Target, UPF0102 protein COS84_09590 from Bacteria: MKKLKVRGKRKELGQKGEEAAALYLRRKGYKIIEQNYRYSRLGEIDLIAQEGKDLVFVEVKTRSSLSFAEPEEAVNYQKQKRIIKLAQGYLLNQKLDQVSCRFDVVSIIIDQGGKIKSIKLIRDAFGE

Starting nanobody, numbered sequentially along the chain: EVQLVESGGGLVQAGGSLRLSCVASGITVSSRWMAWYRQPPGNERDWVATIYRENTDYADSVKGRFTVSRDNAKNTLYLQMNSLEPEDTATYYCWDMRKTIWGQGTLVTVSS

Structure prediction before any mutation:
């Protein structure tokens, strides 16, 4: 395995995770509005969706089944700040007012063959 | 229902200070994601400061001069504004992210 192939596999893993998350959320009744929403140089929000009356900002965490890192982690605080700031930008750019919002996390484990081993949805995970 | 009421605006000379208040009802301000925005005359609303739990963040134009804080006992968000400049003239709004609710605003005018 060459070093470049390992790097490409990481990008491919993340893309597969995000695609799997979108499909999973649709099956749960979410209506996907945006994918990979960028705002300024702050980065991007993985998914923006409508679920019922809620506008939902979704962070997708994808990791390999071969990882021996700690169990599924919550989004760390610095990442939460960045995501929330991106969401503020979205709300202002879309001129949205009086809309209920929340932040969800989708945690996905994928094996070496690209097979989804698990998907966990954590509703209202942060941003209280 | 969520309501936000700003107060404390007024006319102040450049270099002066003001403290704005945002009294909340229908929510508890502690730990909650809240922000201050301002709308200069004839312009769009600009972000000023954000508070979430114990963390704060500020627009570059106000860093070191403005401080956001809250008083949980009074269910109130504050914006302490020091070293005011004429460019700080605006209507100031507090904002609740979860409900995307704005207050009615309080006018700050900074004179030369």
């Amino acid at each position: 395995m060459k070093k470049l192939k390992v790097r490409g596999k990481r990008k491919e893993l993340g893309q597969k995770g995000e695609e799997a998350a979108a499909l999973y959320l649709r099956r749960k009744g979410y209506k996907i509005i945006e994918q990979n929403y960028r705002y300024s140089r702050l980065g991007e929000i993985d998914l923006i969706a409508q679920e019922g009356k809620d506008l939902v900002f979704v962070e997708v965490k994808t990791r390999s089944s071969l990882s021996f890192a700690e169990p599924e982690e919550a989004v760390n605080y610095q990442k939460q700040k960045r995501i929330i700031k991106l969401a503020q930008g979205y709300l202002l750019n879309q001129k949205l007012d009086q809309v209920s919002c929340r932040f969800d996390v989708v945690s996905i484990i994928i094996d070496q063959g690209g097979k989804i081993k698990s998907i966990k949805l954590i509703r209202d995970a942060f941003g209280e | 229902e969520v309501q936000l009421v700003e107060s404390g605006g007024g006319l102040v000379q450049a270099g002066g200070s003001l403290r704005l208040s945002c009294v909340a009802s229908g929510i508890t301000v502690s730990s909650r994601w809240m922000a201050w925005y301002r709308q200069p005359p004839g312009n769009e609303r600009d972000w000023v400061a954000t508070i979430y739990r114990e963390n704060t963040d500020y627009a570059d134009s106000v860093k070191g001069r403005f401080t956001v804080s809250r008083d949980n006992a009074k269910n109130t968000l504050y914006l302490q504004m020091n070293s005011l400049e004429p460019e700080d003239t605006a209507t100031y709004y507090c904002w609740d992210m979860r409900k995307t609710i704005w207050g009615q605003g309080t006018l700050v005018t900074v004179s030369s």

All structures here, and every gain, loss or neutral effect, are computational estimates rather than measurements.

## Round 1: S31R

The binder with S31R is predicted to outbind the starting design. In CDR1, the short serine only grazes E128, an acidic loop residue of the target, whereas arginine reaches it and forms a salt bridge. The charges are complementary, although this comparison alone cannot show that the bridge causes the gain. The S31R design becomes the template, the best design so far, on which the next substitution is made.

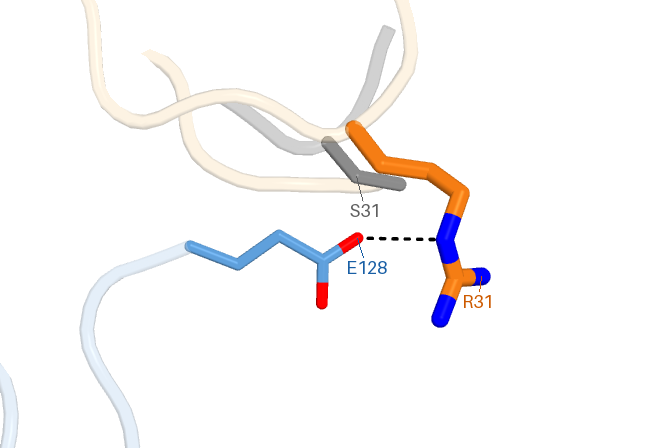
S31R beside target E128, with the old side chain in gray, the new one in orange and target residues in blue. Here and below, any dashes link polar atoms that lie close in one sampled model; the text goes by what most predictions agree on, which may be fewer bonds.

## Round 2: R31K

With R31K present, the binder's hold on the target is expected to stay about the same. Lysine keeps the positive charge but hardly reaches target E128, and the salt bridge disappears. Since this has no clear cost, the bridge is probably not the whole explanation for arginine's advantage over serine. The template keeps R31.

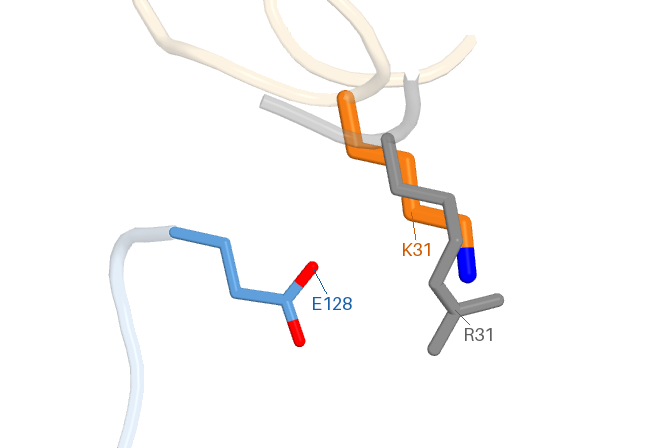
R31K and target E128.

## Round 3: N55D

N55D is predicted to make a better binder than the template. In CDR2, asparagine rests against Y77, a helix residue of the target. Aspartate keeps that contact, hydrogen-bonds to Y77 and forms a salt bridge with target K81. Elsewhere, binder Y52 gains contact with target K81, and binder M97 with target L91.

Asparagine and aspartate are nearly the same shape, so the benefit plausibly comes from placing a negative charge beside the lysine without disturbing the fit. N55D joins S31R in the template.

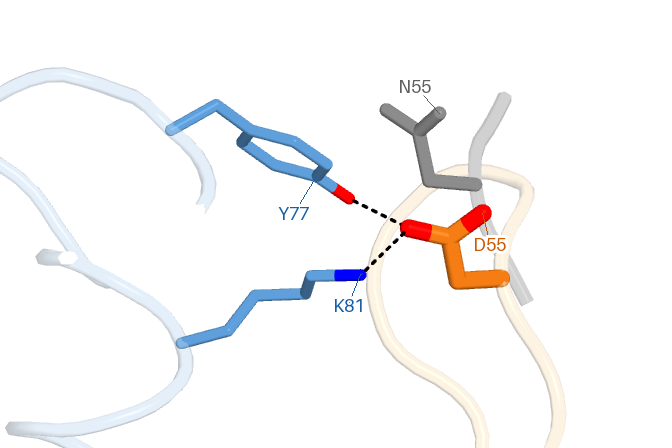
N55D with target Y77 and K81.

## Round 4: M97L

The predicted effect of M97L is stronger binding. In CDR3, methionine lies against a hydrophobic patch formed by the target's helix residues I84 and L91 and its strand residue F103. Leucine keeps these contacts and also meets target Q88. It is similar in size but less flexible, and its forked end may fill the space between helix and strand more snugly. The template now carries S31R/N55D/M97L.

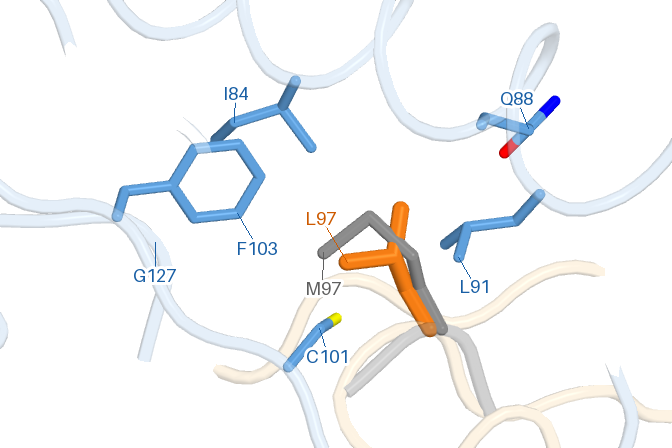
M97L among target I84, Q88, L91 and F103.

## Round 5: D55G

The modelled effect of D55G is a large drop in target engagement. Glycine has no side chain, so the hydrogen bond and packing with target Y77 vanish, along with the salt bridge to target K81. The changes spread to CDR1, where binder R31 loses target E128 and binder W33 trades target K85 for Q80 and G127.

Together with round 3, this suggests that position 55 benefits from both a side chain against the tyrosine and a charge facing the lysine. Glycine may also loosen the loop. D55 stays.

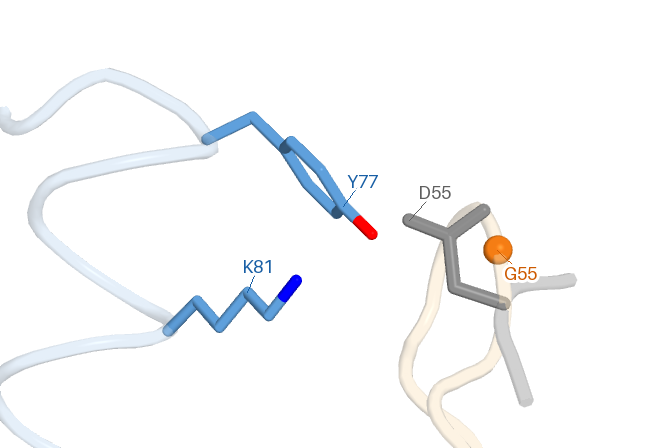
D55G with target Y77 and K81.

## Round 6: T100G

The binder with T100G is predicted to fall far short of the template. This CDR3 threonine touches target L91 and D97 and hydrogen-bonds to the backbone of target Q98 and V99, including a main-chain pairing with Q98. Glycine makes only glancing contact with the target's loop.

Even the main-chain bond is lost, although glycine has the atoms to form it. Threonine therefore seems to hold this stretch of CDR3 in position as well as supplying contacts of its own. T100 is retained.

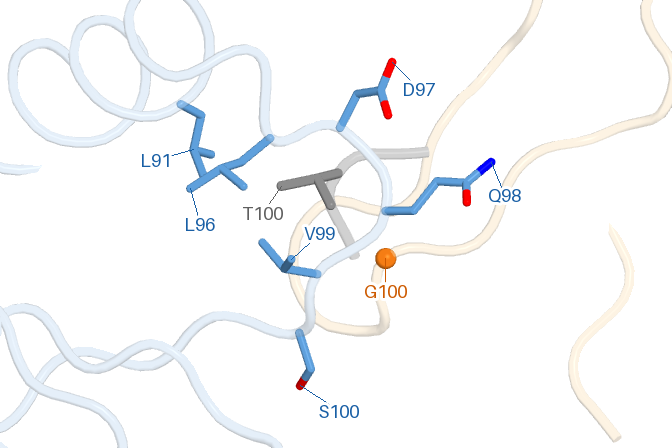
T100G beside target L91 and the loop from L96 to S100.

## Round 7: L97T

With L97T present, the binder's hold is expected to loosen sharply. Leucine spans target I84, Q88, L91 and F103, whereas threonine merely brushes L91 and C101. Binder W33 picks up target Q88 and F103 but loses K81 and K85, and this rearrangement evidently does not compensate. Threonine is shorter and partly polar, so it probably leaves the hydrophobic patch poorly covered. The template keeps L97.

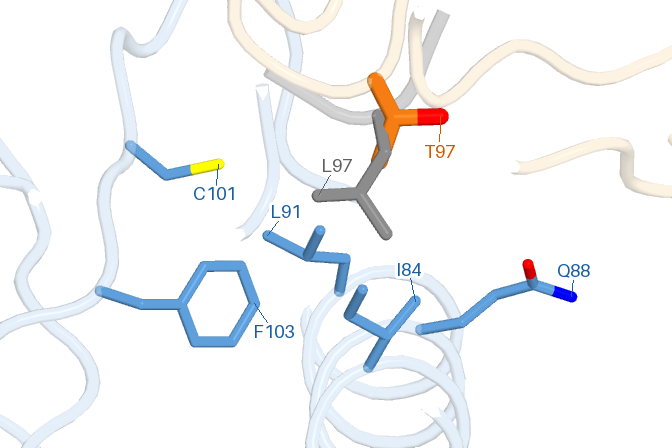
L97T among target I84, Q88, L91, C101 and F103.

## Round 8: L97I

L97I is expected to give a much poorer binder than the template. Isoleucine loses leucine's contacts with target I84 and F103 and only skims Q88, L91 and C101. Binder W33 also loses its hydrogen bond to target Q88.

Isoleucine has the same atoms as leucine, so hydrophobicity alone cannot account for the difference. Like threonine, it branches at the β-carbon, next to the backbone, while leucine and methionine carry their bulk farther out. The patch appears to need that reach, and L97 stays.

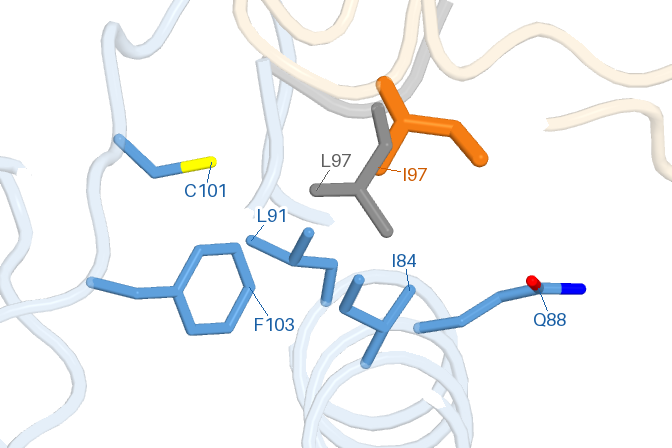
L97I among target I84, Q88, L91, C101 and F103.

## Round 9: R98Q

The predicted effect of R98Q is much weaker binding. This CDR3 arginine pairs its main chain with that of target C101, in a strand. It also hydrogen-bonds to the backbone of target C101 and G127, lies along R102 and forms a salt bridge with D124. Glutamine preserves only the main-chain pairing.

A shorter, neutral amide apparently cannot replace a guanidinium group that serves both an acid and nearby backbone oxygens. Charge and reach change together here, so their shares of the loss cannot be separated. R98 is retained.

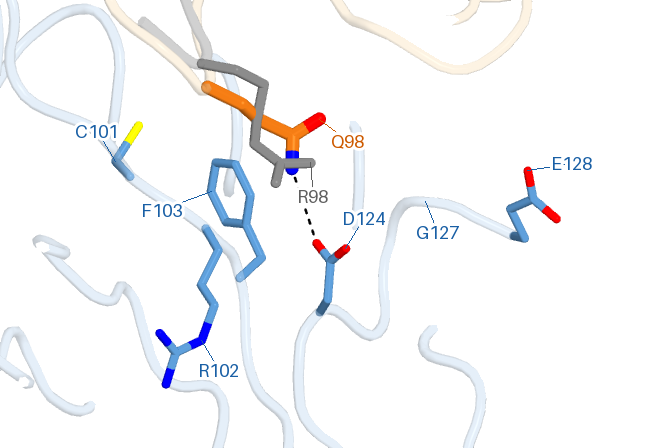
R98Q with target C101, R102, D124 and G127.

## Round 10: T100N

Target engagement is computed to fall with T100N. Asparagine keeps the contact with target L91 and the main-chain pairing with Q98. However, it gives up threonine's contact with target D97 and its other bonds to the backbone of Q98 and V99, bonding to the backbone of L96 instead. Nearby, binder K99 loses its main-chain pairing with target V99, and binder L97 moves from target L91 toward C101.

The predicted loss is milder than with glycine, which fits a partial replacement of threonine's role. The target's loop seems to favor the exact placement of a short hydroxyl side chain, and T100 stays.

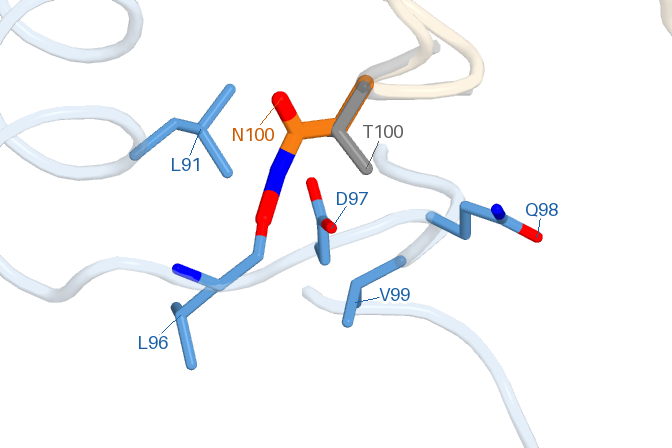
T100N beside target L91 and the loop from L96 to V99.

## Round 11: Y52H

The binder with Y52H is predicted to underperform the template. In CDR2, tyrosine lies against target Y77, K81, I84 and G127, and hydrogen-bonds to Q80 and to the backbone of G127. It thus links the target's helix to its terminal loop. Histidine engages only Y77, by packing and a hydrogen bond.

Binder W33 gains contacts with target Y77, G127 and E128 but loses K85 and its bond to Q88. The smaller ring is probably too short to span the site, and the template keeps Y52.

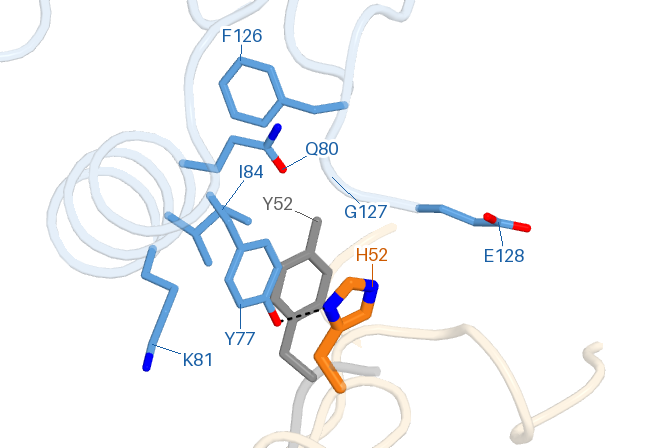
Y52H with target Y77, Q80, K81, I84 and G127.

## Round 12: Y52A

With Y52A present, the binder's hold is expected to loosen. Alanine retains only a faint contact with target Y77, and binder W33 shifts much as it does with histidine, which may partly fill the vacated space. Both replacements incur a comparable predicted loss, so a small aromatic ring offers no evident rescue. Tyrosine's full length and hydroxyl appear to be what suit this position, and Y52 stays.

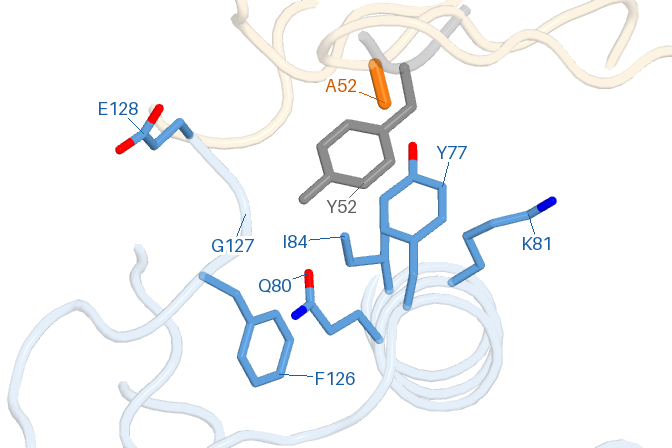
Y52A with target Y77, Q80, K81, I84 and G127.

## Round 13: I101V

I101V is expected to leave the binder on par with the template. At the end of CDR3, both isoleucine and valine rest against target Q98, so the extra carbon of isoleucine seems to add little. Binder R32 loses its contact with target E128 without evident cost. With no gain, the template keeps I101.

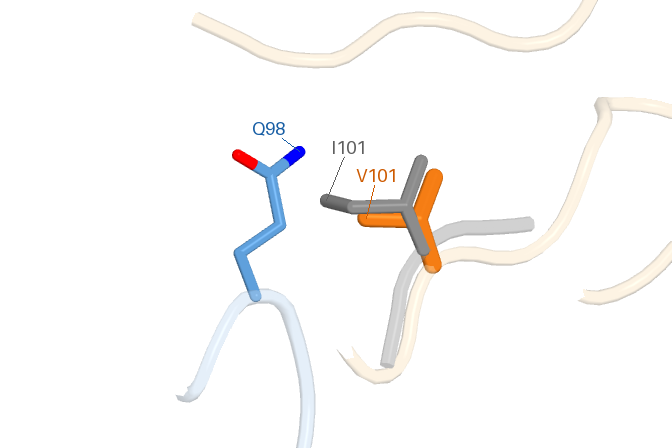
I101V and target Q98.

## Round 14: R31Y

With R31Y, predicted binding is neither stronger nor weaker. Tyrosine still lies against target E128 but cannot form arginine's salt bridge. Following the lysine result, this suggests that even the positive charge is dispensable here. R31 remains in the template.

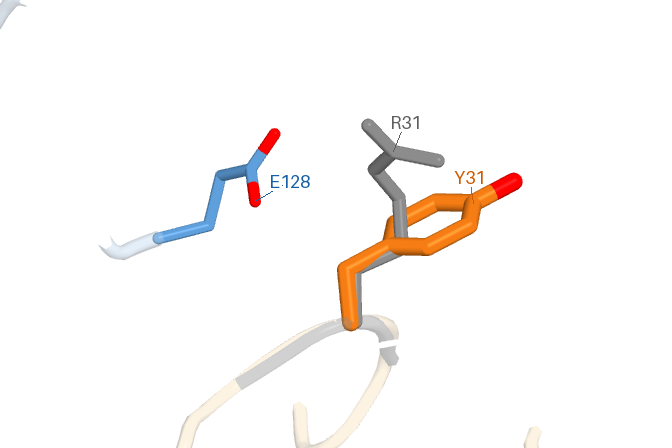
R31Y and target E128.

## Round 15: R31N

Modelled target engagement with R31N is comparable to the template's. Asparagine also touches target E128 without a salt bridge. Arginine, lysine, tyrosine and asparagine thus fare alike despite their different sizes and charges, and the contacts do not explain why serine fares worse. The template keeps R31.

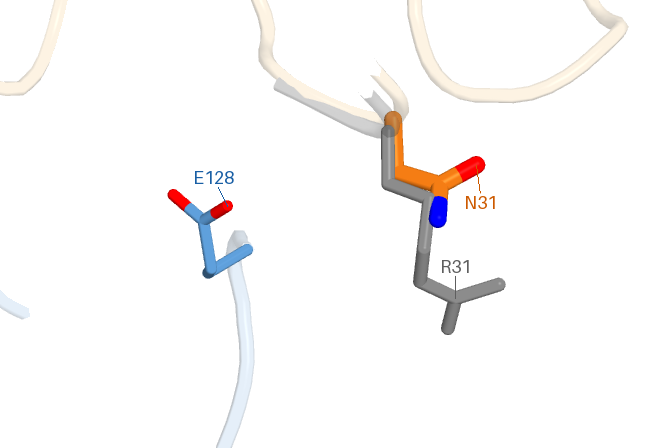
R31N and target E128.

## Round 16: W33F

The binder with W33F is predicted to match the template. In CDR1, tryptophan lies along the target's helix at K81, I84 and K85 and hydrogen-bonds to Q88. Phenylalanine cannot make that bond, but it still covers I84 and touches Q88. Binder L97 loses contact with target I84, and binder R31 with target E128. An aromatic face against the helix seems to be enough, though no non-aromatic residue is tested. W33 stays.

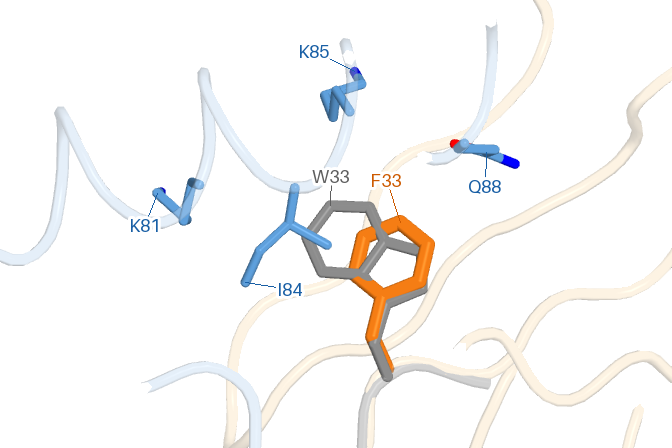
W33F with target K81, I84, K85 and Q88.

## The resulting design

The best design overall carries S31R/N55D/M97L. It is predicted to bind far better than the starting nanobody, and its interface is modelled with confidence.

Final sequence: EVQLVESGGGLVQAGGSLRLSCVASGITVSRRWMAWYRQPPGNERDWVATIYREDTDYADSVKGRFTVSRDNAKNTLYLQMNSLEPEDTATYYCWDLRKTIWGQGTLVTVSS

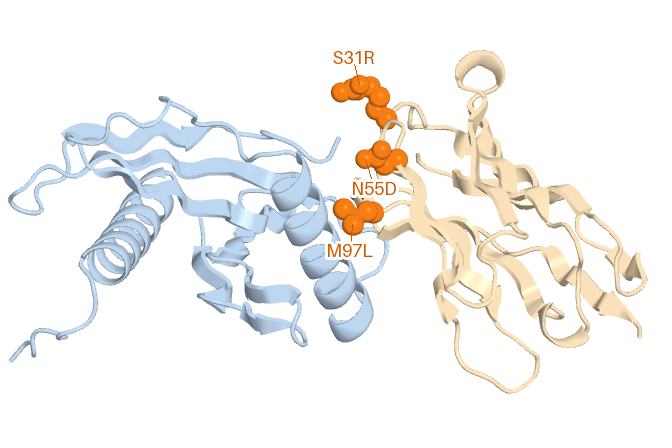
The final complex, with the target in pale blue, the binder in pale orange and the side chains that differ from the start as orange spheres.

## What this target wants

The predictions favor a binder whose CDR3 covers the hydrophobic patch and hydrogen-bonds along the adjoining loop and strand. They favor leucine at binder position 97 to reach target I84, L91 and F103, arginine at 98 to engage target D124 and nearby backbone, and threonine at 100 to fit the backbone of target Q98 and V99.

In CDR2, they favor tyrosine at 52 to span the gap from the target's helix to G127, and aspartate at 55 to meet target Y77 and K81. There is more freedom at binder position 33 (tryptophan or phenylalanine), 101 (isoleucine or valine) and 31 (arginine, lysine, tyrosine or asparagine, though serine is less favored). Binder Y37, W95 and W102 all contact target L92, but their importance is untested.

The largest predicted losses come from β-branched residues at 97, glycine at 55 or 100, and glutamine at 98. Asparagine at 100 and smaller side chains at 52 are also best avoided.